The target was a phosphoribosyltransferase domain-containing protein from Nitrospina sp.

Target sequence: MGIHHNNYNYTFEEYESDIKSLKDMLRGIKNIHLIAMYRGSIPIVVHLSNLLNCEMSIIKLEISNSNALNKEELKDEIEINDECLDELLSISKKMNKGFYLKRETYKPSTINVPQFISNNFKETDSLVVIDDIYKTGKTIGLIQQLMKEEYSNHSVRYYSLFGRKNDDGVVYLKENDKKWVTFPWEK

Starting minibinder: MSENEKELEKLRKEWPKLYDLLIQLIDEMEEDGGENNPEYQKLINKIIKALQKVLRKIGKLIDKIEEEQ

This is the structural model for those sequences.
């Protein structure tokens, strides 16, 4: 019998406090380089990279199910500073593609081979892989295999914002007892 | 509501849009087979830097708001 849960509506205030706590858990690691597990941990790792003043990379395990952003909606929906707007317009022109703020997706596919989107690890870096929610060992196990095989000269640690007791060596900040977590940026 | 709180709420609404754009750019790169394309890599890095900048502003605003209380 499972526990019946409501959605946990995670607020910006809770997140902004918790990210400072997650940073504190990592503070003692020398020469840190953060690795974001695509896609949900990217905001978390961008935030941590600021707080820790360190570099970051993104690792992907699966092909995303995405639609292009609507170009007209992009023009109407973006009220970000001028620099961000200029970059958005430059990307739209350079790619000869429309970018839309709303996504309606269906294109299911899964790649079981982890791949860095980019990396610039230094030989002395301690690597820290960050997930948003640890649930099972499936995804992390594939990443751990890659790291053992190709990056064995690095110290590699595994953290998540939400998680549970596990034998995979994933350290987590907040217990997630089978709740659905709705992040404030998903809302 | 103070000016700092109004700006914080504005930035909280805006930065997720940059995150969505980053995800779309990564997806478009992969659809084009462009993982080794320096144009895509430069654009990805620029959006990450824009996100970092907005999140630093948010952090500073939170500190200011806490001092007001």
């Amino acid at each position: 019998m499972g526990i019946h849960h409501n959605n946990y509506n995670y607020t910006f205030e809770e997140y902004e406090s918790d990210i400072k706590s997650l940073k504190d858990m990592l503070r003692g690691i020398k020469n840190i380089h953060l690795i974001a597990m695509y896609r949900g941990s990217i905001p978390i790792v961008v935030h941590l990279s600021n707080l820790l003043n360190c570099e970051m990379s993104i690792i992907k395990l699966e092909i995303s199910n995405s639609n292009a952003l609507n170009k007209e909606e992009l023009k109407d929906e973006i009220e970000i500073n001028d620099e961000c707007l200029d970059e958005l317009l430059s990307i739209s022109k350079k790619m000869n593609k429309g970018f839309y703020l709303k996504r309606e997706t269906y294109k299911p596919s899964t790649i079981n081979v982890p791949q860095f989107i980019s990396n610039n690890f230094k030989e002395t870096d301690s690597l820290v892989v960050i997930d948003d929610i640890y649930k099972t060992g499936k995804t992390i196990g594939l990443i751990q295999q890659l790291m053992k095989e190709e990056y064995s000269n690095h110290s590699v640690r595994y953290y998540s914002l939400f998680g549970r007791k596990n034998d995979d060596g994933v350290v987590y900040l907040k217990e997630n007892d089978k709740k659905w977590v709705t992040f404030p940026w998903e809302k | 509501m103070s000016e700092n709180e109004k700006e914080l709420e504005k930035l909280r609404k805006e930065w997720p849009k940059l995150y969505d754009l980053l995800i779309q750019l990564i997806d478009e790169m992969e659809e084009d087979g462009g993982e080794n394309n320096p144009e895509y890599q430069k654009l990805i890095n620029k959006i990450i830097k824009a996100l970092q900048k907005v999140l630093r502003k948010i952090g500073k605003l939170i500190d200011k708001i806490e001092e007001e209380q």

Every structure and outcome described here came from a prediction model, and none was measured experimentally.

## Design 1: Positions 10, 26, 29 and 39

Lys10Glu, Ile26Phe and Met29Pro in binder helix 1, with Glu39Asp in helix 2, sent computed binding far down. Phe26 reached further, adding target Ile42 and Ile58, but Pro29 lost target Ile117, Asp39 lost the salt bridge to target Lys94, and the binder shifted. Proline interrupts helical hydrogen bonding, making it a plausible culprit. The starting design remained the current lead.

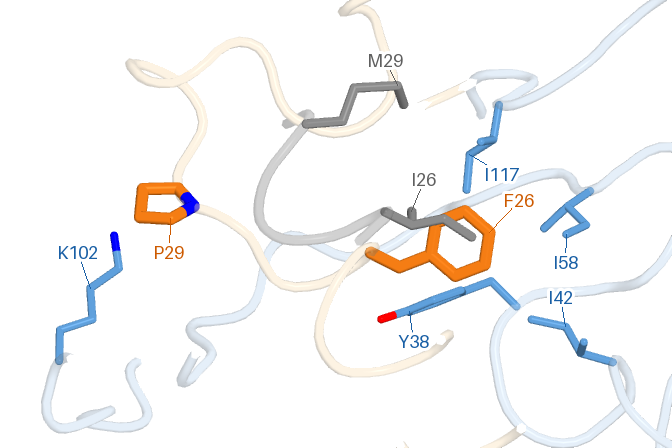
Ile26Phe and Met29Pro near target Tyr38, Ile42, Ile58 and Ile117, with old side chains gray, new ones orange and target residues blue. These views use one predicted model apiece and draw its polar contacts as dashes; only those that persist from model to model count as bonds in the text.

## Design 2: Positions 12 and 19

Arg12Trp and Tyr19Leu, both in helix 1, gave a far poorer predicted binder. In the current lead, Arg12 formed salt bridges with target Glu13 and Glu16, while Tyr19 hydrogen-bonded to the backbone of target Arg39 and lay against target Ile42, Pro43 and Trp185. Tryptophan lacks the charge and leucine the hydroxyl, which may explain the loss, but the mutant could not be placed reliably enough to read its contacts.

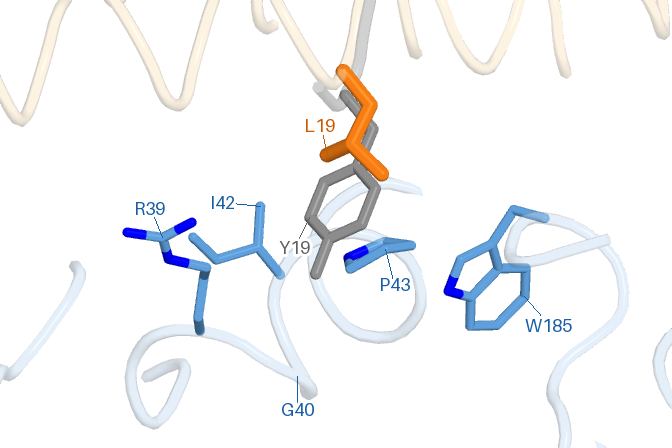
Tyr19Leu with target Arg39, Ile42, Pro43 and Trp185.

## Design 3: Positions 20, 39, 40 and 66

Asp20Leu in helix 1 accompanied Glu39Leu, Tyr40Phe and Glu66Thr in helix 2, and computed binding hardly changed. Phe40 met target Met95 as the tyrosine had, and binder positions 20 and 66 lost only glancing contacts. Leu39 gave up the salt bridge to target Lys94, suggesting that this pairing was dispensable. The mutations were not retained.

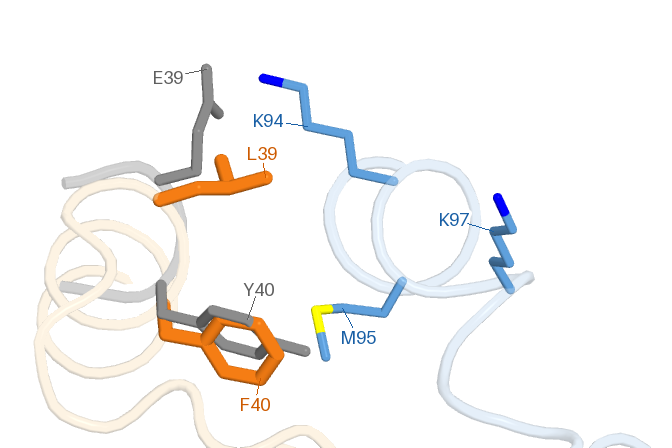
Glu39Leu and Tyr40Phe with target Lys94, Met95 and Lys97.

## Design 4: Positions 32, 35, 55 and 62

With Asp32Glu in helix 1, Glu35Pro in the loop, and Leu55Arg and Ile62Arg in helix 2, computed binding went down sharply. Both new arginines paired with target Glu16, and position 55 lost contact with target Val46. The binder moved, and its Arg12 lost both salt bridges. The added charges may have competed with Arg12 for the same acidic patch.

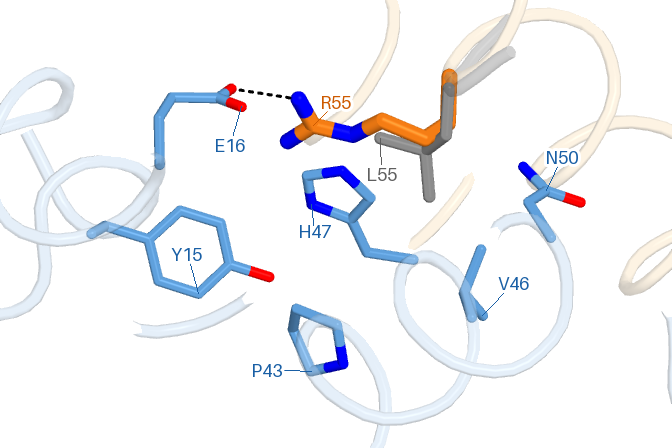
Leu55Arg with target Glu16, Val46, His47 and Asn50.

## Design 5: Positions 24 and 35

Gln24Ala in helix 1 and Glu35Gln in the loop produced a better predicted binder. Gln24 had rested against target Phe99, and Glu35 had grazed target Gln115 and Ile117. Neither replacement made a consistent contact, so the interface did not explain the gain, although alanine's preference for helices may have helped. This design became the current lead.

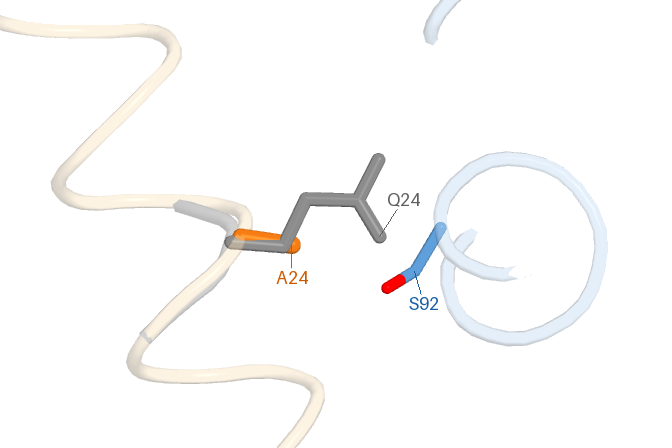
Gln24Ala with target Ser92, the previous binder superimposed on the new pose.

## Design 6: Positions 59 and 62

The helix 2 mutations Gly59Ile and Ile62Val drove computed binding far below that of the current lead. Ile59 only brushed target His47, while the shorter Val62 no longer reached target Glu16. As the binder shifted, its Trp15 left target Phe12 and Trp185 for target Val46. Adding bulk where glycine had left room possibly prompted this movement.

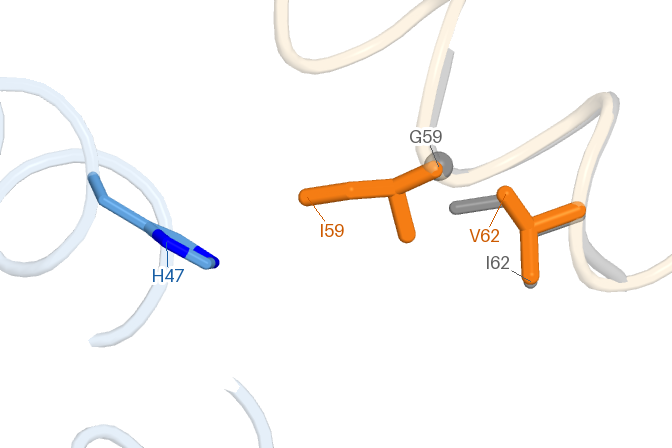
Ile62Val and Gly59Ile with target His47, the previous binder overlaid on the new pose.

## Design 7: Positions 12 and 30

Combining Arg12Glu and Glu30Asp in helix 1 made a much poorer predicted binder. Asp30 preserved the salt bridge to target Lys60. Glu12 still touched target Phe12, but the bridges to target Glu13 and Glu16 disappeared and the pose changed. The charge reversal was the likelier cause, since it put an acid near two others.

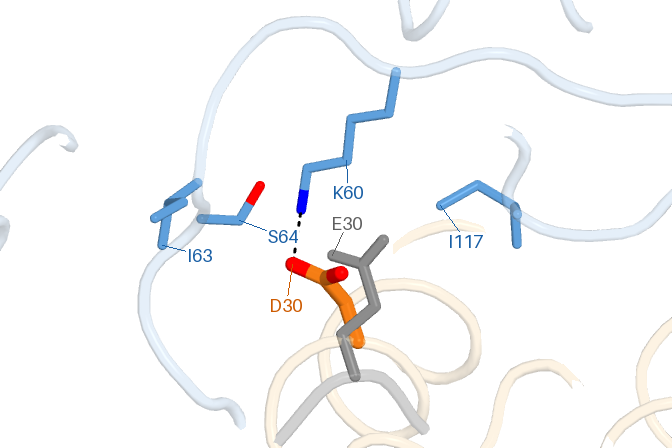
Glu30Asp with target Lys60, Ile63, Ser64 and Ile117, the previous binder overlaid on the new pose.

## Design 8: Positions 22 and 56

After Leu22Phe in helix 1 and Arg56Ala in helix 2, computed binding fell steeply. Phe22 made fuller contact with target Ile42, but Ala56 could not reproduce the arginine's hydrogen bond to target Asn50. In the altered pose, binder Gln52 also lost its backbone hydrogen bond to that asparagine, and binder Ile26 left target Tyr38. Either the larger ring or the missing polar group could have been responsible.

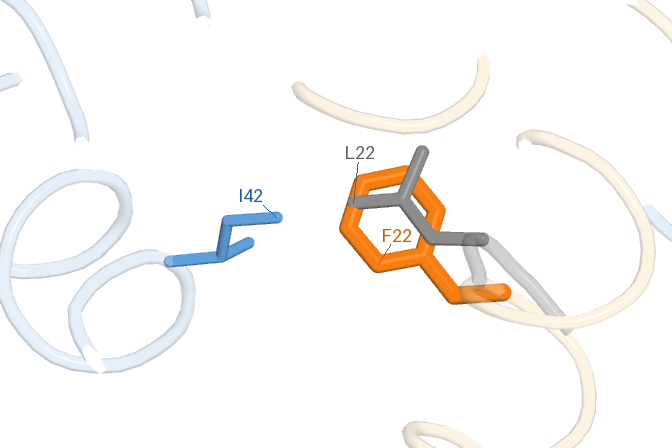
Leu22Phe with target Ile42, the previous binder superimposed on the new pose.

## Design 9: Positions 15, 30, 55 and 63

Trp15Phe and Glu30Thr in helix 1 were combined with Leu55Asn and Asp63Glu in helix 2, and computed binding went up. The smaller Phe15 kept target Pro43 and exchanged target Phe12 and Trp185 for Val46. Thr30 stayed against target Lys60 without a salt bridge, while Glu63 made no lasting contact. Asn55 remained beside target His47 and added a hydrogen bond to target Asn50, suggesting that a small amide suited this polar spot.

The binder also resettled: its Leu22 met target Ile42, its Ile23 backbone hydrogen-bonded to target Tyr38, and its Gln35 bonded to target Glu62, although its Arg12 lost the bridge to target Glu13. No single mutation could be credited, and all four passed into the current lead.

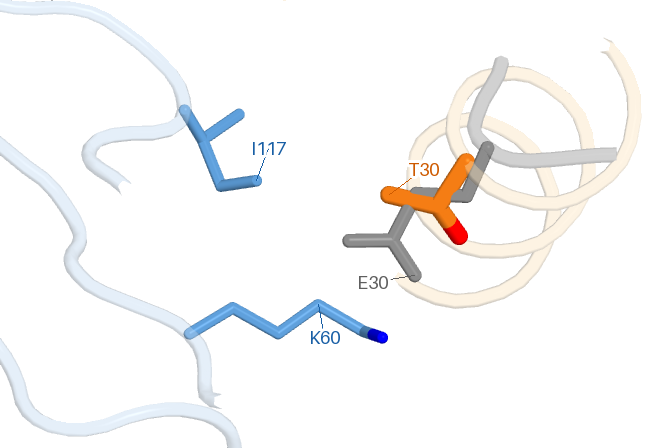
Glu30Thr with target Lys60 and Ile117, the previous binder overlaid on the new pose.

## Design 10: Positions 14 and 23

Glu14Ala and Ile23Thr in helix 1 left computed binding about level. Ala14 lost contact with target Leu89, and the binder shifted. Thr23 nevertheless preserved the isoleucine's contacts with target Tyr38 and Arg39, including the hydrogen bond, which used the backbone and so probably depended little on the side chain. The current lead stood.

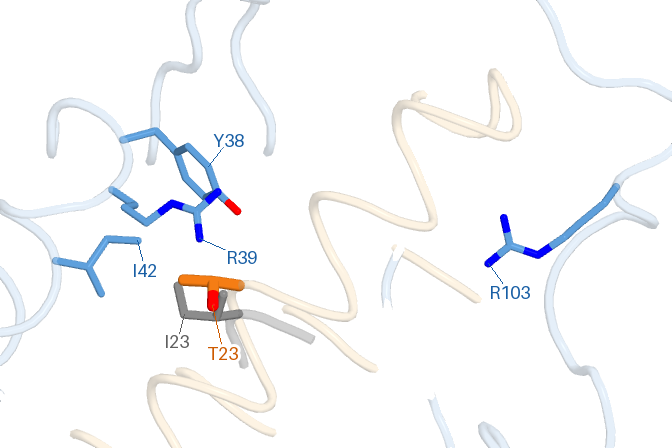
Ile23Thr with target Tyr38, Arg39, Ile42 and Arg103.

## Design 11: Positions 31 and 43

Glu31Ala in helix 1 and Leu43Ala in helix 2 yielded neither a better nor a poorer predicted binder. Glu31 had skimmed target Asn67 and Leu69, and Leu43 had leaned on target Ile80. Neither alanine maintained a contact in the shifted pose, so those interactions apparently contributed little. Both mutations were set aside.

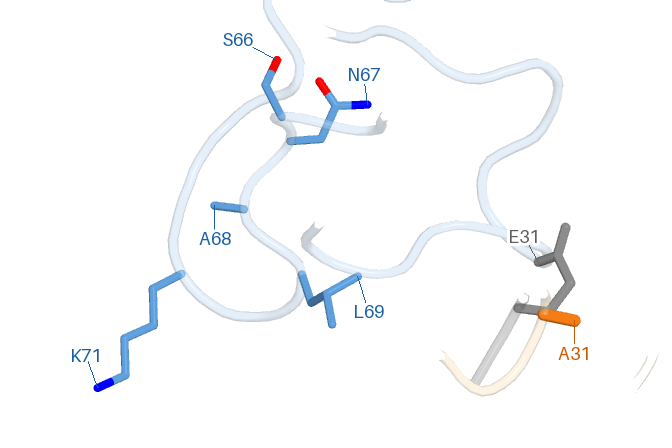
Glu31Ala with target Asn67, Leu69 and Lys71.

## Design 12: Positions 48 and 54

With Ile48Leu and Val54Ile in helix 2, computed binding was essentially unchanged. Leu48 kept target Met56 and added target Ile58, while Ile54 sat against target Leu85 as the valine had. These hydrophobic surfaces seemed to accept similar aliphatic side chains equally well, and the current lead was kept.

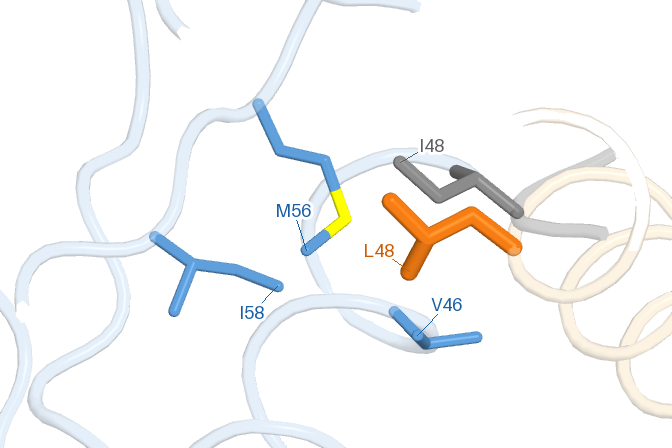
Ile48Leu with target Val46, Met56 and Ile58.

## Design 13: Positions 18, 35, 46 and 51

Leu18Val in helix 1, Gln35Asp in the loop, and Lys46Phe and Leu51Phe in helix 2 resulted in a far poorer predicted binder. Phe46 gained target Glu87 and Ile91, and Phe51 added target Pro43. However, Val18 lost target Leu88 and Leu89, and Asp35 lost hydrogen bonds to target Glu62 and Gln115. The pose also changed. The new rings apparently could not offset shortening a hydrophobic side chain and placing an acid near a target glutamate.

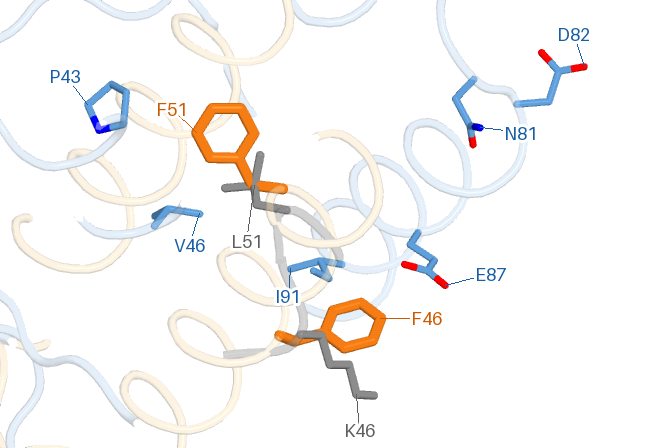
Lys46Phe and Leu51Phe with target Pro43, Val46, Glu87 and Ile91.

## Design 14: Positions 14, 18, 21 and 26

Helix 1 received Glu14Gly, Leu18Tyr, Leu21Tyr and Ile26Asp, and computed binding went down by a wide margin. Both tyrosines touched target Leu88, but binder positions 14 and 18 lost target Leu89, and position 21 lost target Met95. Asp26 formed a salt bridge to target Lys60 and a hydrogen bond to target Tyr38 while abandoning target Ile117. These polar bonds may not have repaid the lost hydrophobic packing, and glycine may have loosened the helix.

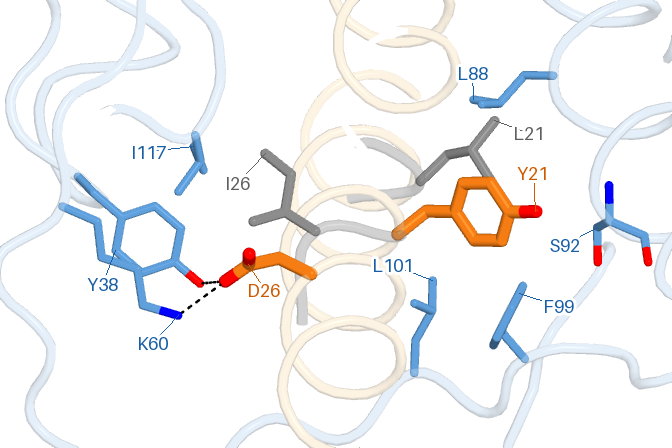
Leu21Tyr and Ile26Asp with target Tyr38, Lys60, Leu88, Ser92 and Ile117.

## Design 15: Positions 16, 20, 49 and 51

Pro16Thr and Asp20Glu in helix 1, together with Lys49Leu and Leu51Pro in helix 2, gave a poorer predicted binder. Thr16 and Pro51 retained target Trp185 and Val46, respectively, but Glu20 lay near the similarly charged target Glu77. The binder moved, and its Tyr19 lost target Ile42 and the hydrogen bond to target Arg39. Charge repulsion and a proline within helix 2 were both plausible causes.

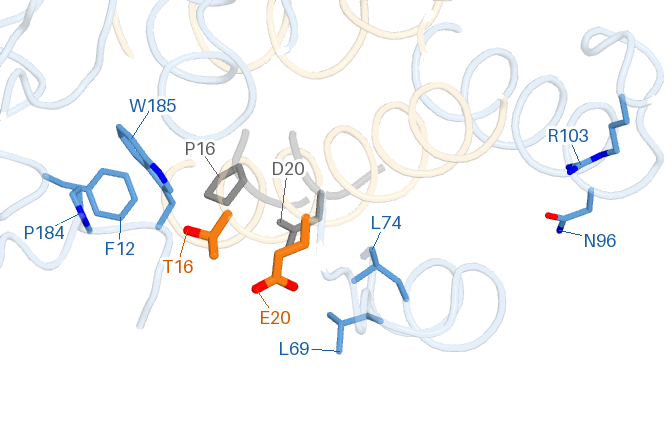
Asp20Glu and Pro16Thr with target Phe12, Asn96 and Trp185.

## Design 16: Positions 12 and 28

Arg12Ile and Glu28Ala in helix 1 brought computed binding down. Ala28 shed only marginal contacts. Ile12 stayed against target Phe12 in a shifted pose but could not form the salt bridge to target Glu16, suggesting that hydrophobic contact alone was insufficient there.

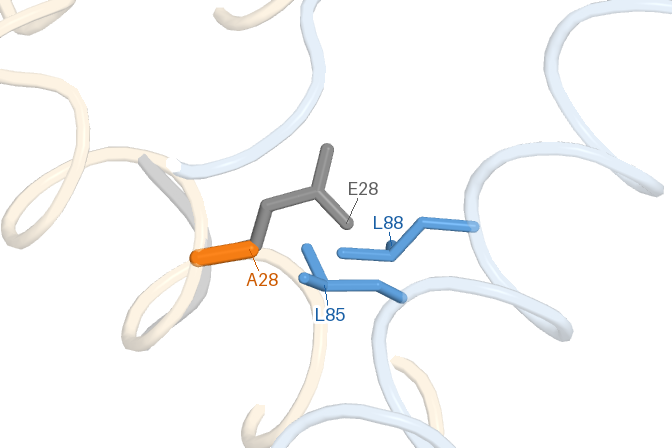
Glu28Ala with target Leu85 and Leu88, the previous binder superimposed on the new pose.

## What the predictions favored

Design 9 was the best overall, and a far better predicted binder than the start. It carried Gln24Ala and Glu35Gln from design 5, plus Trp15Phe, Glu30Thr, Leu55Asn and Asp63Glu.

Final sequence: MSENEKELEKLRKEFPKLYDLLIALIDEMTEDGGQNNPEYQKLINKIIKALQKVNRKIGKLIEKIEEEQ

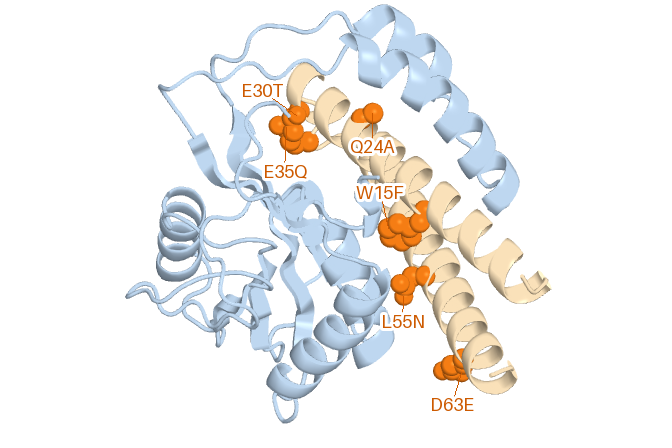
The final complex, with the target pale blue, the binder pale orange and side chains that differ from the start as orange spheres.

Because mutations always came in groups, preferences at individual positions remained inferences. On binder helix 1, the predictions favored arginine at 12 for target Glu16, phenylalanine at 15 for target Pro43 and Val46, and tyrosine at 19 for target Ile42, Pro43 and the Arg39 backbone. They also favored aliphatic side chains: leucines at 18 and 21 against target Leu88, Leu89 and Met95, and isoleucine at 26 against target Tyr38 and Ile117.

In the binder's loop, glutamine at 35 offered hydrogen bonds to target Glu62 and Gln115. On helix 2, the favored pattern was an aliphatic residue at 48 for target Met56, leucine at 51 for target Val46 and isoleucine at 62 beside target Glu16, with the binder's polar Gln52, Asn55 and Arg56 gathered around target Asn50.

Binder positions 23, 31, 39, 40, 43 and 54 tolerated some change. The predictions argued against replacing Arg12, introducing prolines into the helices, putting acids near target glutamates, adding rival arginines near target Glu16, and gaining new contacts at the expense of the established hydrophobic and hydrogen-bonded ones.